Interviewer: The target is FliJ, a flagellar protein from Sphingomonadales, possibly just one domain of it: MSQIEQRGRIARVRRLQHGLAAATAAKASAHVQMLEGNDSRLGEMRRGMQANQGVTSGASLAGRGELAMRLEAARHSLTLTIQSARAASTLRERARLSARRDQESAEKLERSAARAARHQAETRRTARLRPRLRKSDGDAE

The starting binder is a nanobody, numbered sequentially along its chain: QVQLVETGGGLVQPGGSLRLSCTASGFTVDSKDLTWYRQAPGKQRELVAVILGGSSYTNYTDSVRGRFTISRDNTKNMVYLQMNSLKPEDTAVYYCNVGFSPSWGQGTQVTVSS

In silico complex, binder last:
Amino acid sequence: MSQIEQRGRIARVRRLQHGLAAATAAKASAHVQMLEGNDSRLGEMRRGMQANQGVTSGASLAGRGELAMRLEAARHSLTLTIQSARAASTLRERARLSARRDQESAEKLERSAARAARHQAETRRTARLRPRLRKSDGDAE
Amino acid sequence: QVQLVETGGGLVQPGGSLRLSCTASGFTVDSKDLTWYRQAPGKQRELVAVILGGSSYTNYTDSVRGRFTISRDNTKNMVYLQMNSLKPEDTAVYYCNVGFSPSWGQGTQVTVSS
């Protein structure tokens, strides 16, 4: 396997890895947005419950207290999940940027190998030609 | 059924070390992001460390950076939190959690006291 072929394979793998890392980072960001939307929805539910508390019986008030506690527990758990999802999204973005750098490095090495191969081929072609040896008339040092 | 069990807590002196373990069942620890949280008495639960699924990328809250290390053992299906140079303010119940799970284990108590 030639150096050009080897560098080309590496560059294609790194390009695929960057594309996968980018897709994963986008999914992580979308997941954060979905969780934040769910939290907003739970906040709307809580405000709706509070608005309706003014004209209730004691038994109805006890039932509303139970539901309000369960809702608050759900929102607290969701807040922790959002924090974790945001931390993971930040790490996925670091991974995407690292994969992009790896792709760029591999493509640079591929281009350098291609230039070296062209230079070697040109040198071999020139060496096969028997150059006519002539002394220069105007040797200007 | 997804389950996570925390173990390895205990009583240690300041400057000591502990290794917490998170044992997973119902999924592979390499497939999901895992997070350690802690809850000190009278305080809200807070994020401590994250490890990404499918990679070795990790992050930490500032107060533990350089002292704690999160890691994964895929053959045992476990995630660890190595805690070094422990301080009294690290006293808390420690929990591990996976990605999107609303369920919490019982946690493992870490107490740092002279």

How does it sit?

Designer: It lies along a helical stretch of the target. Its framework residues Y37, R45 and W104 gather around target L80, while Q44 meets target H76. In CDR1, T35 hydrogen-bonds to target S84 and D33 forms a salt bridge with target R92. CDR2 covers the target's A88, L91, R92 and A95, and F100 in CDR3 reaches target H31. All structures and binding changes here are computed, not measured, and reflect a model's assessment of each variant's interface.

Interviewer: Call the best design so far the template. What happens with L52V, G53E, Y57E and T58F in CDR2?

Designer: The set is predicted to be tolerated, with no real change. V52 keeps the leucine's contacts, and E53 replaces a backbone hydrogen bond to target R92 with a salt bridge. Binder F100 gains packing on target T81 and A85, but position 57 loses its hold on target A95. Gains and losses may cancel, and the template stays.

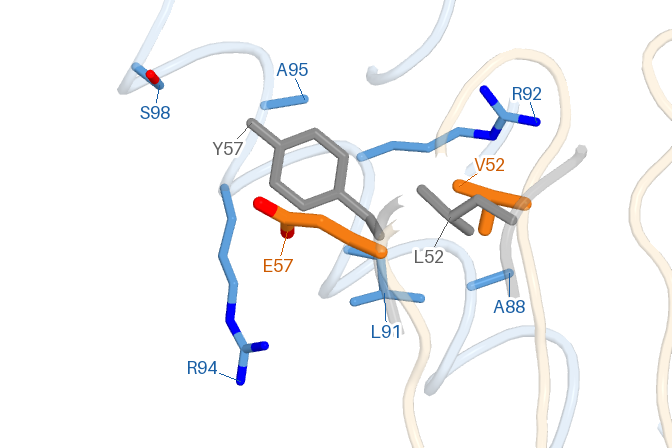
L52V and Y57E beside target A88, L91, R92 and A95, with old side chains gray, new ones orange and target residues blue. These views use one predicted model apiece and draw its polar contacts as dashes; some don't hold up in repeat predictions, and the text doesn't count them.

Interviewer: What about D33T, V50Q, N59D and F100W?

Designer: That design is predicted to be severely damaging, and the model cannot place it reliably. Threonine lacks the charge that pairs with target R92, and Q50 and D59 would bring polar groups near the hydrophobic target L91. Either could hurt, as could the bulkier W100.

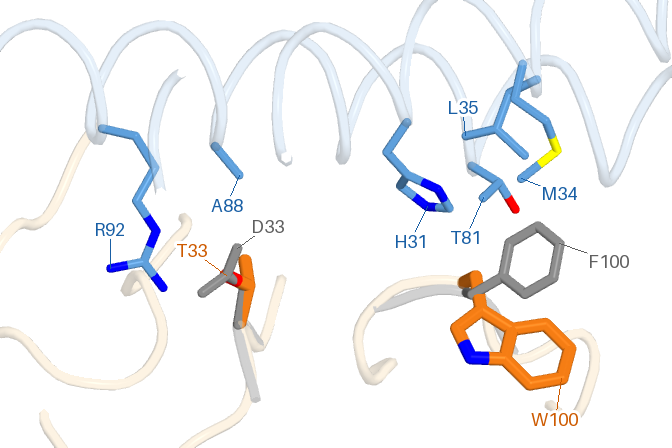
F100W and D33T laid onto the template's pose, near target H31, T81, A88 and R92.

Interviewer: And S101G alone, in CDR3?

Designer: It is predicted to be very damaging, leaving the binding arrangement uncertain. The serine has no stable contact with the target, so contacts don't explain this. Glycine may loosen the loop.

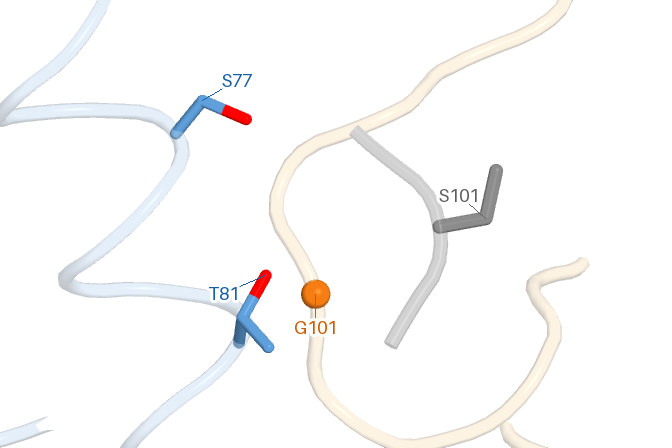
S101G laid onto the template's pose, with target S77 and T81.

Interviewer: How does G99P fare in the same loop?

Designer: Proline is predicted to be tolerated, with no advantage. The glycine's faint contact with target T81 disappears, as does the hydrogen bond from binder Y37 to the backbone of target L80. Neither seems essential, but the mutation isn't kept.

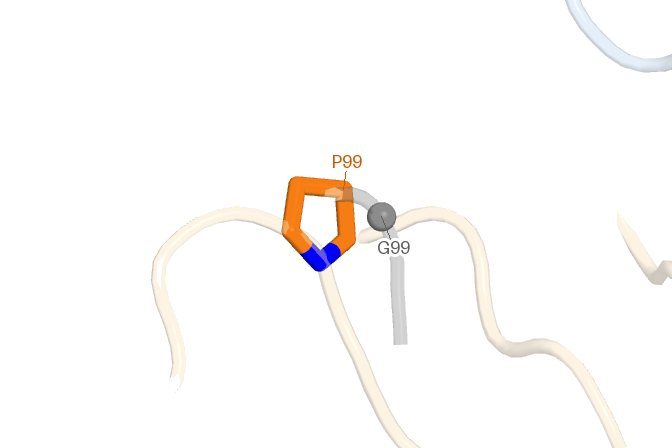
G99P, with no target residue close enough to draw.

Interviewer: Suppose D33E is paired with N59R?

Designer: Together they are predicted to be highly damaging, and no dependable complex emerges. Glutamate keeps the negative charge but may be too long for the bridge to target R92. Arginine replaces a side chain resting on target L91 and brings positive charge near target R94. I can't separate those possibilities.

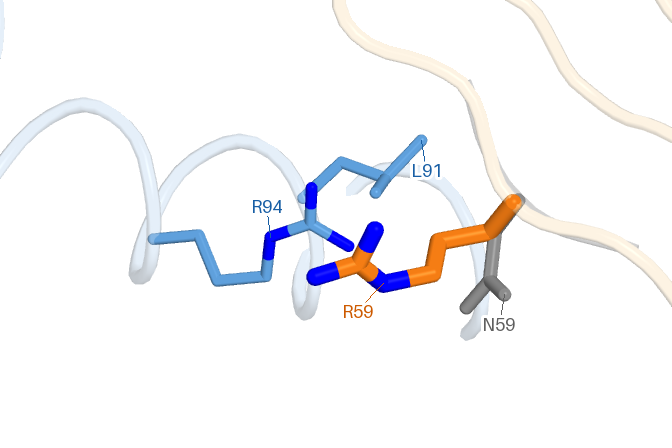
N59R laid onto the template's pose, near target L91 and R94.

Interviewer: What do D33W, G53N, G99I and F100L do?

Designer: They are predicted to be severely damaging. The model finds no convincing placement, so the cause is conjecture. Tryptophan gives up the salt bridge to target R92, and replacing both glycines could crowd or strain the loops.

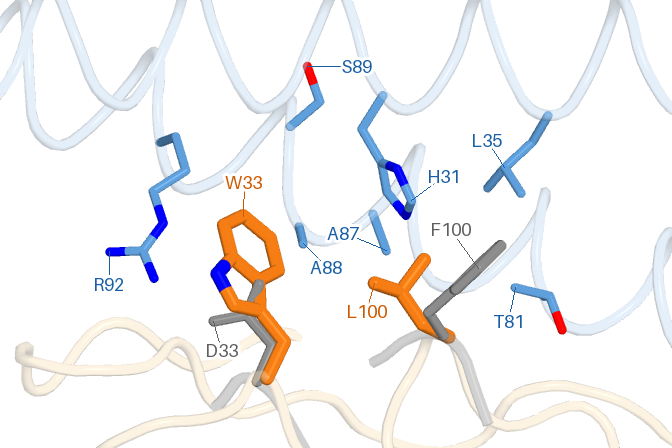
D33W and F100L laid onto the template's pose, near target H31, T81, A88 and R92.

Interviewer: What if L52V is the only mutation?

Designer: By itself it is predicted to be very damaging, with no settled pose. Leucine lies against target A88, L91 and R92, and the shorter valine may fill that surface poorly. Yet valine keeps those contacts alongside G53E, Y57E and T58F, so its effect apparently depends on its neighbors.

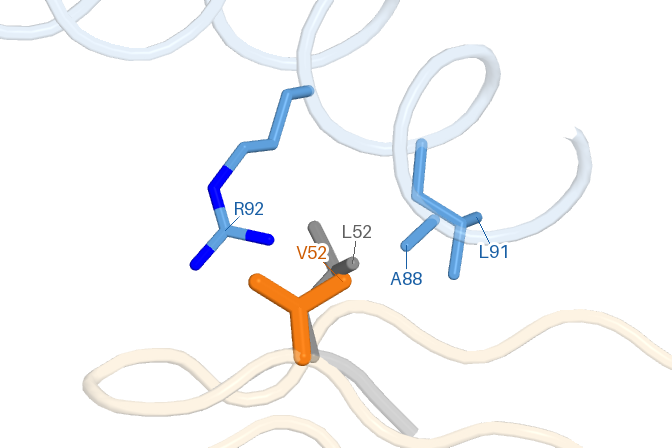
L52V with target A88, L91 and R92.

Interviewer: How about G53P, S56D, F100V and S101G?

Designer: This combination is predicted to be advantageous, and it becomes the template. Position 100 trades target H31 for target L80, adding a compact hydrophobic group to the framework's patch. P53 only grazes target R92, and D56 and G101 make no lasting contacts. The binder also loses hydrogen bonds from T35 and Y37, and L52's contact with target A88. The valine might outweigh that, but no mutation is isolated. Notice that S101G, damaging alone, is accommodated here.

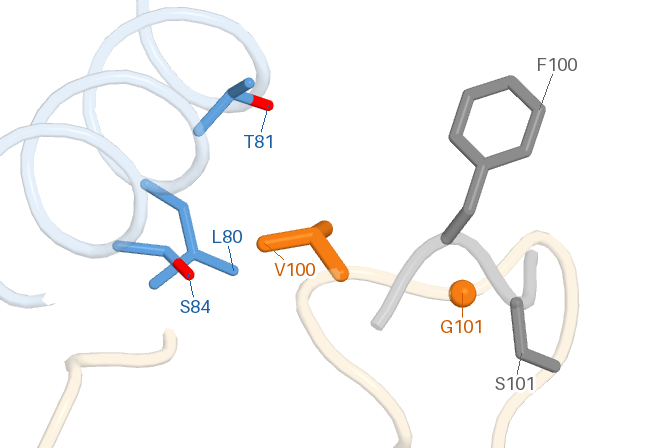
F100V and S101G with target L80, T81 and S84, the old binder laid onto the new pose.

Interviewer: From that template, what comes of V50D and N59Y?

Designer: The pair is predicted to be strongly damaging, and the model loses confidence in the pose. Binder V50 sits at the edge of target A87 and L91, nonpolar residues that offer aspartate no partner. Tyrosine may also be too large for the asparagine's place against target L91.

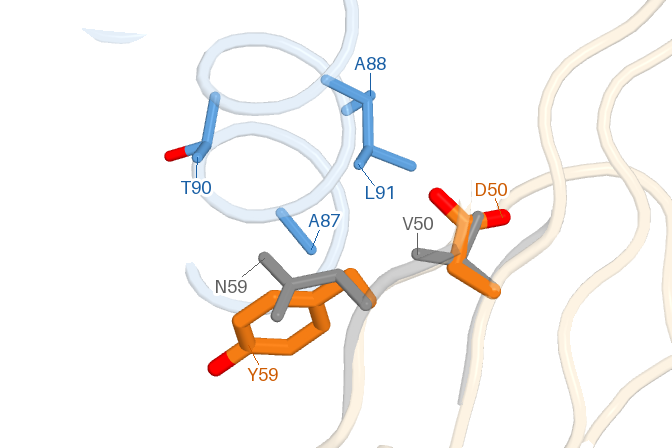
N59Y and V50D laid onto the template's pose, near target A87, A88, T90 and L91.

Interviewer: And S55G in CDR2?

Designer: Glycine here is predicted to be advantageous, and it is carried forward. Neither residue makes steady contact with the target, so the effect looks indirect. Glycine allows backbone angles that might help the loop turn.

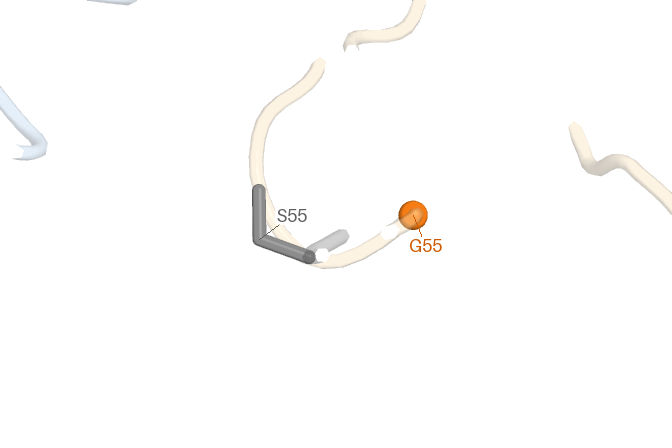
S55G, with no target residue near enough to draw.

Interviewer: What follows from G101T and P102N in CDR3?

Designer: They are predicted to be advantageous, and both join the template. Where glycine offered no contact, T101 hydrogen-bonds with target S77, through backbone and side chain, and with target T81. It also packs against target L80 and T81. Threonine's hydroxyl and methyl suit this mixed polar and hydrophobic surface. In the framework, Y37 regains its bond to target L80, and L47 engages target Q83 and S84. N102 merely brushes target S77, though removing proline may let the loop settle, so the credit belongs to the pair.

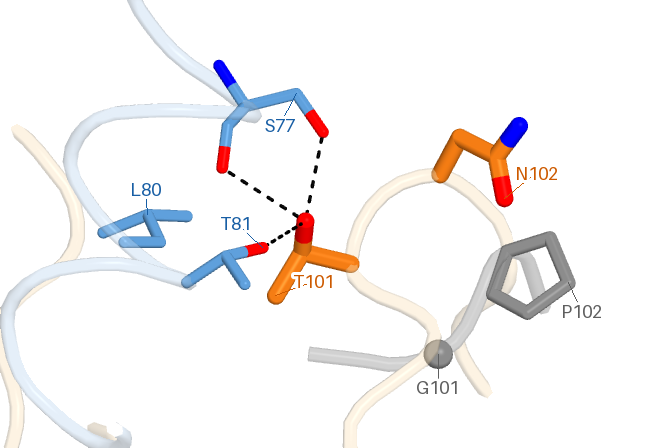
G101T and P102N with target S77, L80 and T81, the old binder laid onto the new pose.

Interviewer: What about L52Y, Y57D, T58F and T101D?

Designer: That design is predicted to be severely damaging, with no trustworthy placement. Aspartate at 57 removes a ring lying across target L91, R94 and A95. At 101 it puts charge beside target L80 and lacks threonine's hydroxyl. Y52 could be too bulky as well.

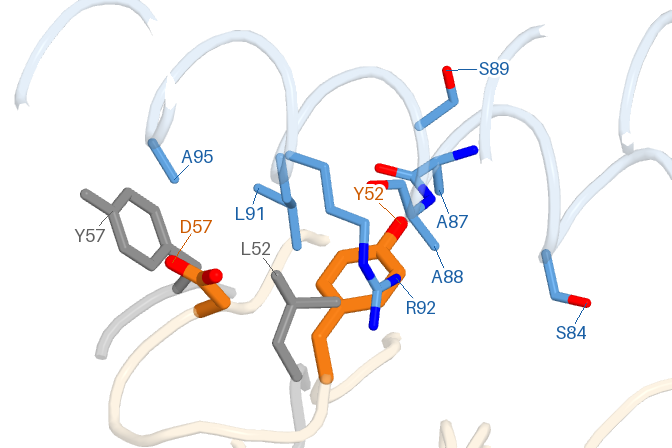
L52Y and Y57D laid onto the template's pose, near target A88, L91, R92 and A95.

Interviewer: How does L52I compare with the template?

Designer: Isoleucine is predicted to be tolerated, performing about the same. It covers target A88, L91 and R92 as leucine does, and binder V50 picks up target A88. Similar size and hydrophobicity probably make them interchangeable here. The template keeps leucine.

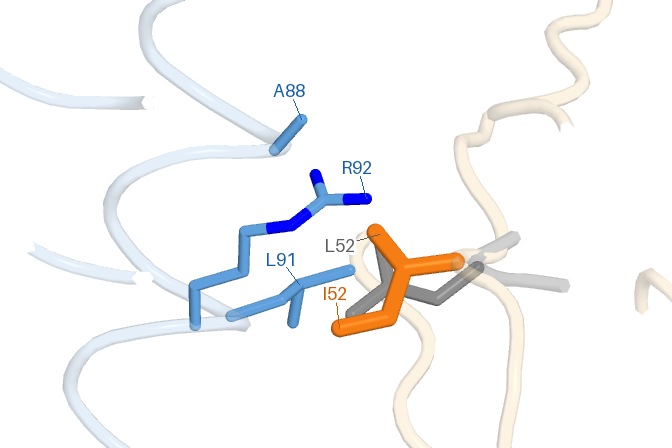
L52I with target A88, L91 and R92.

Interviewer: And L52N with T58S?

Designer: These are predicted to be damaging, though less drastically. The polar N52 leaves target A88 and only skims target L91 and R92. Binder N59 loses its packing on target L91, and Y37 its hydrogen bonds to target L80 and S84. New hydrogen bonds, from the S58 backbone to target R94 and from binder Q44 to target H76, apparently don't compensate.

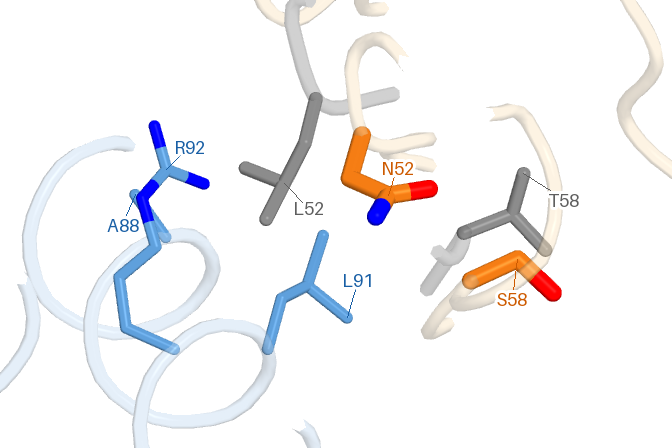
L52N and T58S with target A88, L91 and R92.

Interviewer: What does G54I do in CDR2?

Designer: It is predicted to be tolerated, making little difference. Neither residue holds a contact with the target, so the added hydrophobic bulk seems to have nothing to work on. Glycine stays.

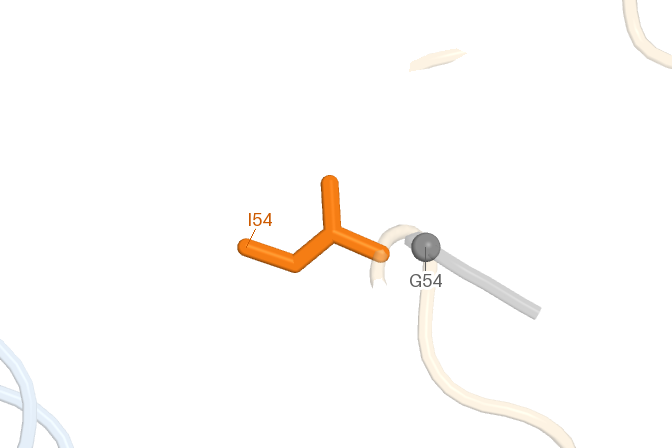
G54I, with no target residue within drawing range.

Interviewer: What about D33Q, L52I, Y57V and T101Q?

Designer: The combination is predicted to be very damaging, and the pose becomes unreliable. L52I is tolerated alone, so suspicion falls on the others. Q33 loses the charge facing target R92, V57 loses the broad ring, and Q101 may be too long to fit beside target S77 and T81.

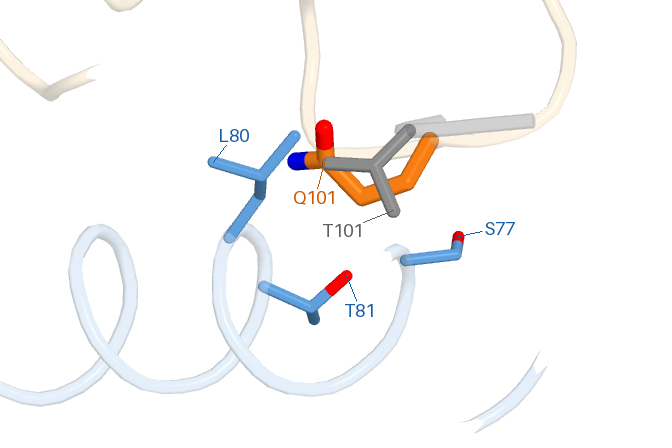
T101Q with target S77, L80 and T81.

Interviewer: Which design comes out best overall?

Designer: The template carrying G53P, S55G, S56D, F100V, S101T and P102N relative to the start: QVQLVETGGGLVQPGGSLRLSCTASGFTVDSKDLTWYRQAPGKQRELVAVILPGGDYTNYTDSVRGRFTISRDNTKNMVYLQMNSLKPEDTAVYYCNVGVTNSWGQGTQVTVSS

It is predicted to bind far better than the starting nanobody, though its modelled interface is only moderately confident.

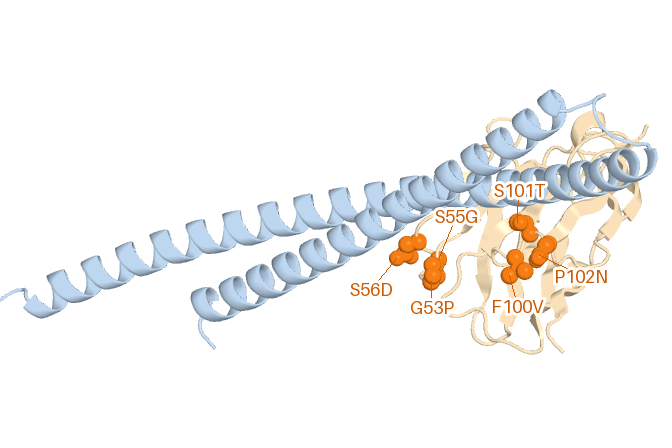
The whole final complex, target pale blue and binder pale orange, with side chains that differ from the start as orange spheres.

Interviewer: So what does this target want from a binder?

Designer: The predictions favor hydrophobic cover along the helix, with polar anchors at either end. Target L80 is enclosed by binder Y37, R45, W104 and T101, whose small hydroxyl-bearing side chain also suits target S77 and T81. Binder L47 meets target Q83 and S84. Further along, the predictions favor leucine or isoleucine at binder 52 against target A88, L91 and R92, with V50 on target A87, N59 on target L91, and Y57 across target L91, R94 and A95. Aspartate at binder 33 pairs with target R92, and glycine is favored at 55 despite making no contact.

They disfavor replacing binder D33 or T101, putting charge or bulk at 50 and 59, and making 52 polar, although all that evidence comes from combined mutations. Valine at 52 and glycine at 101 are also risky, since each is predicted to be very damaging alone and is accommodated only alongside other changes.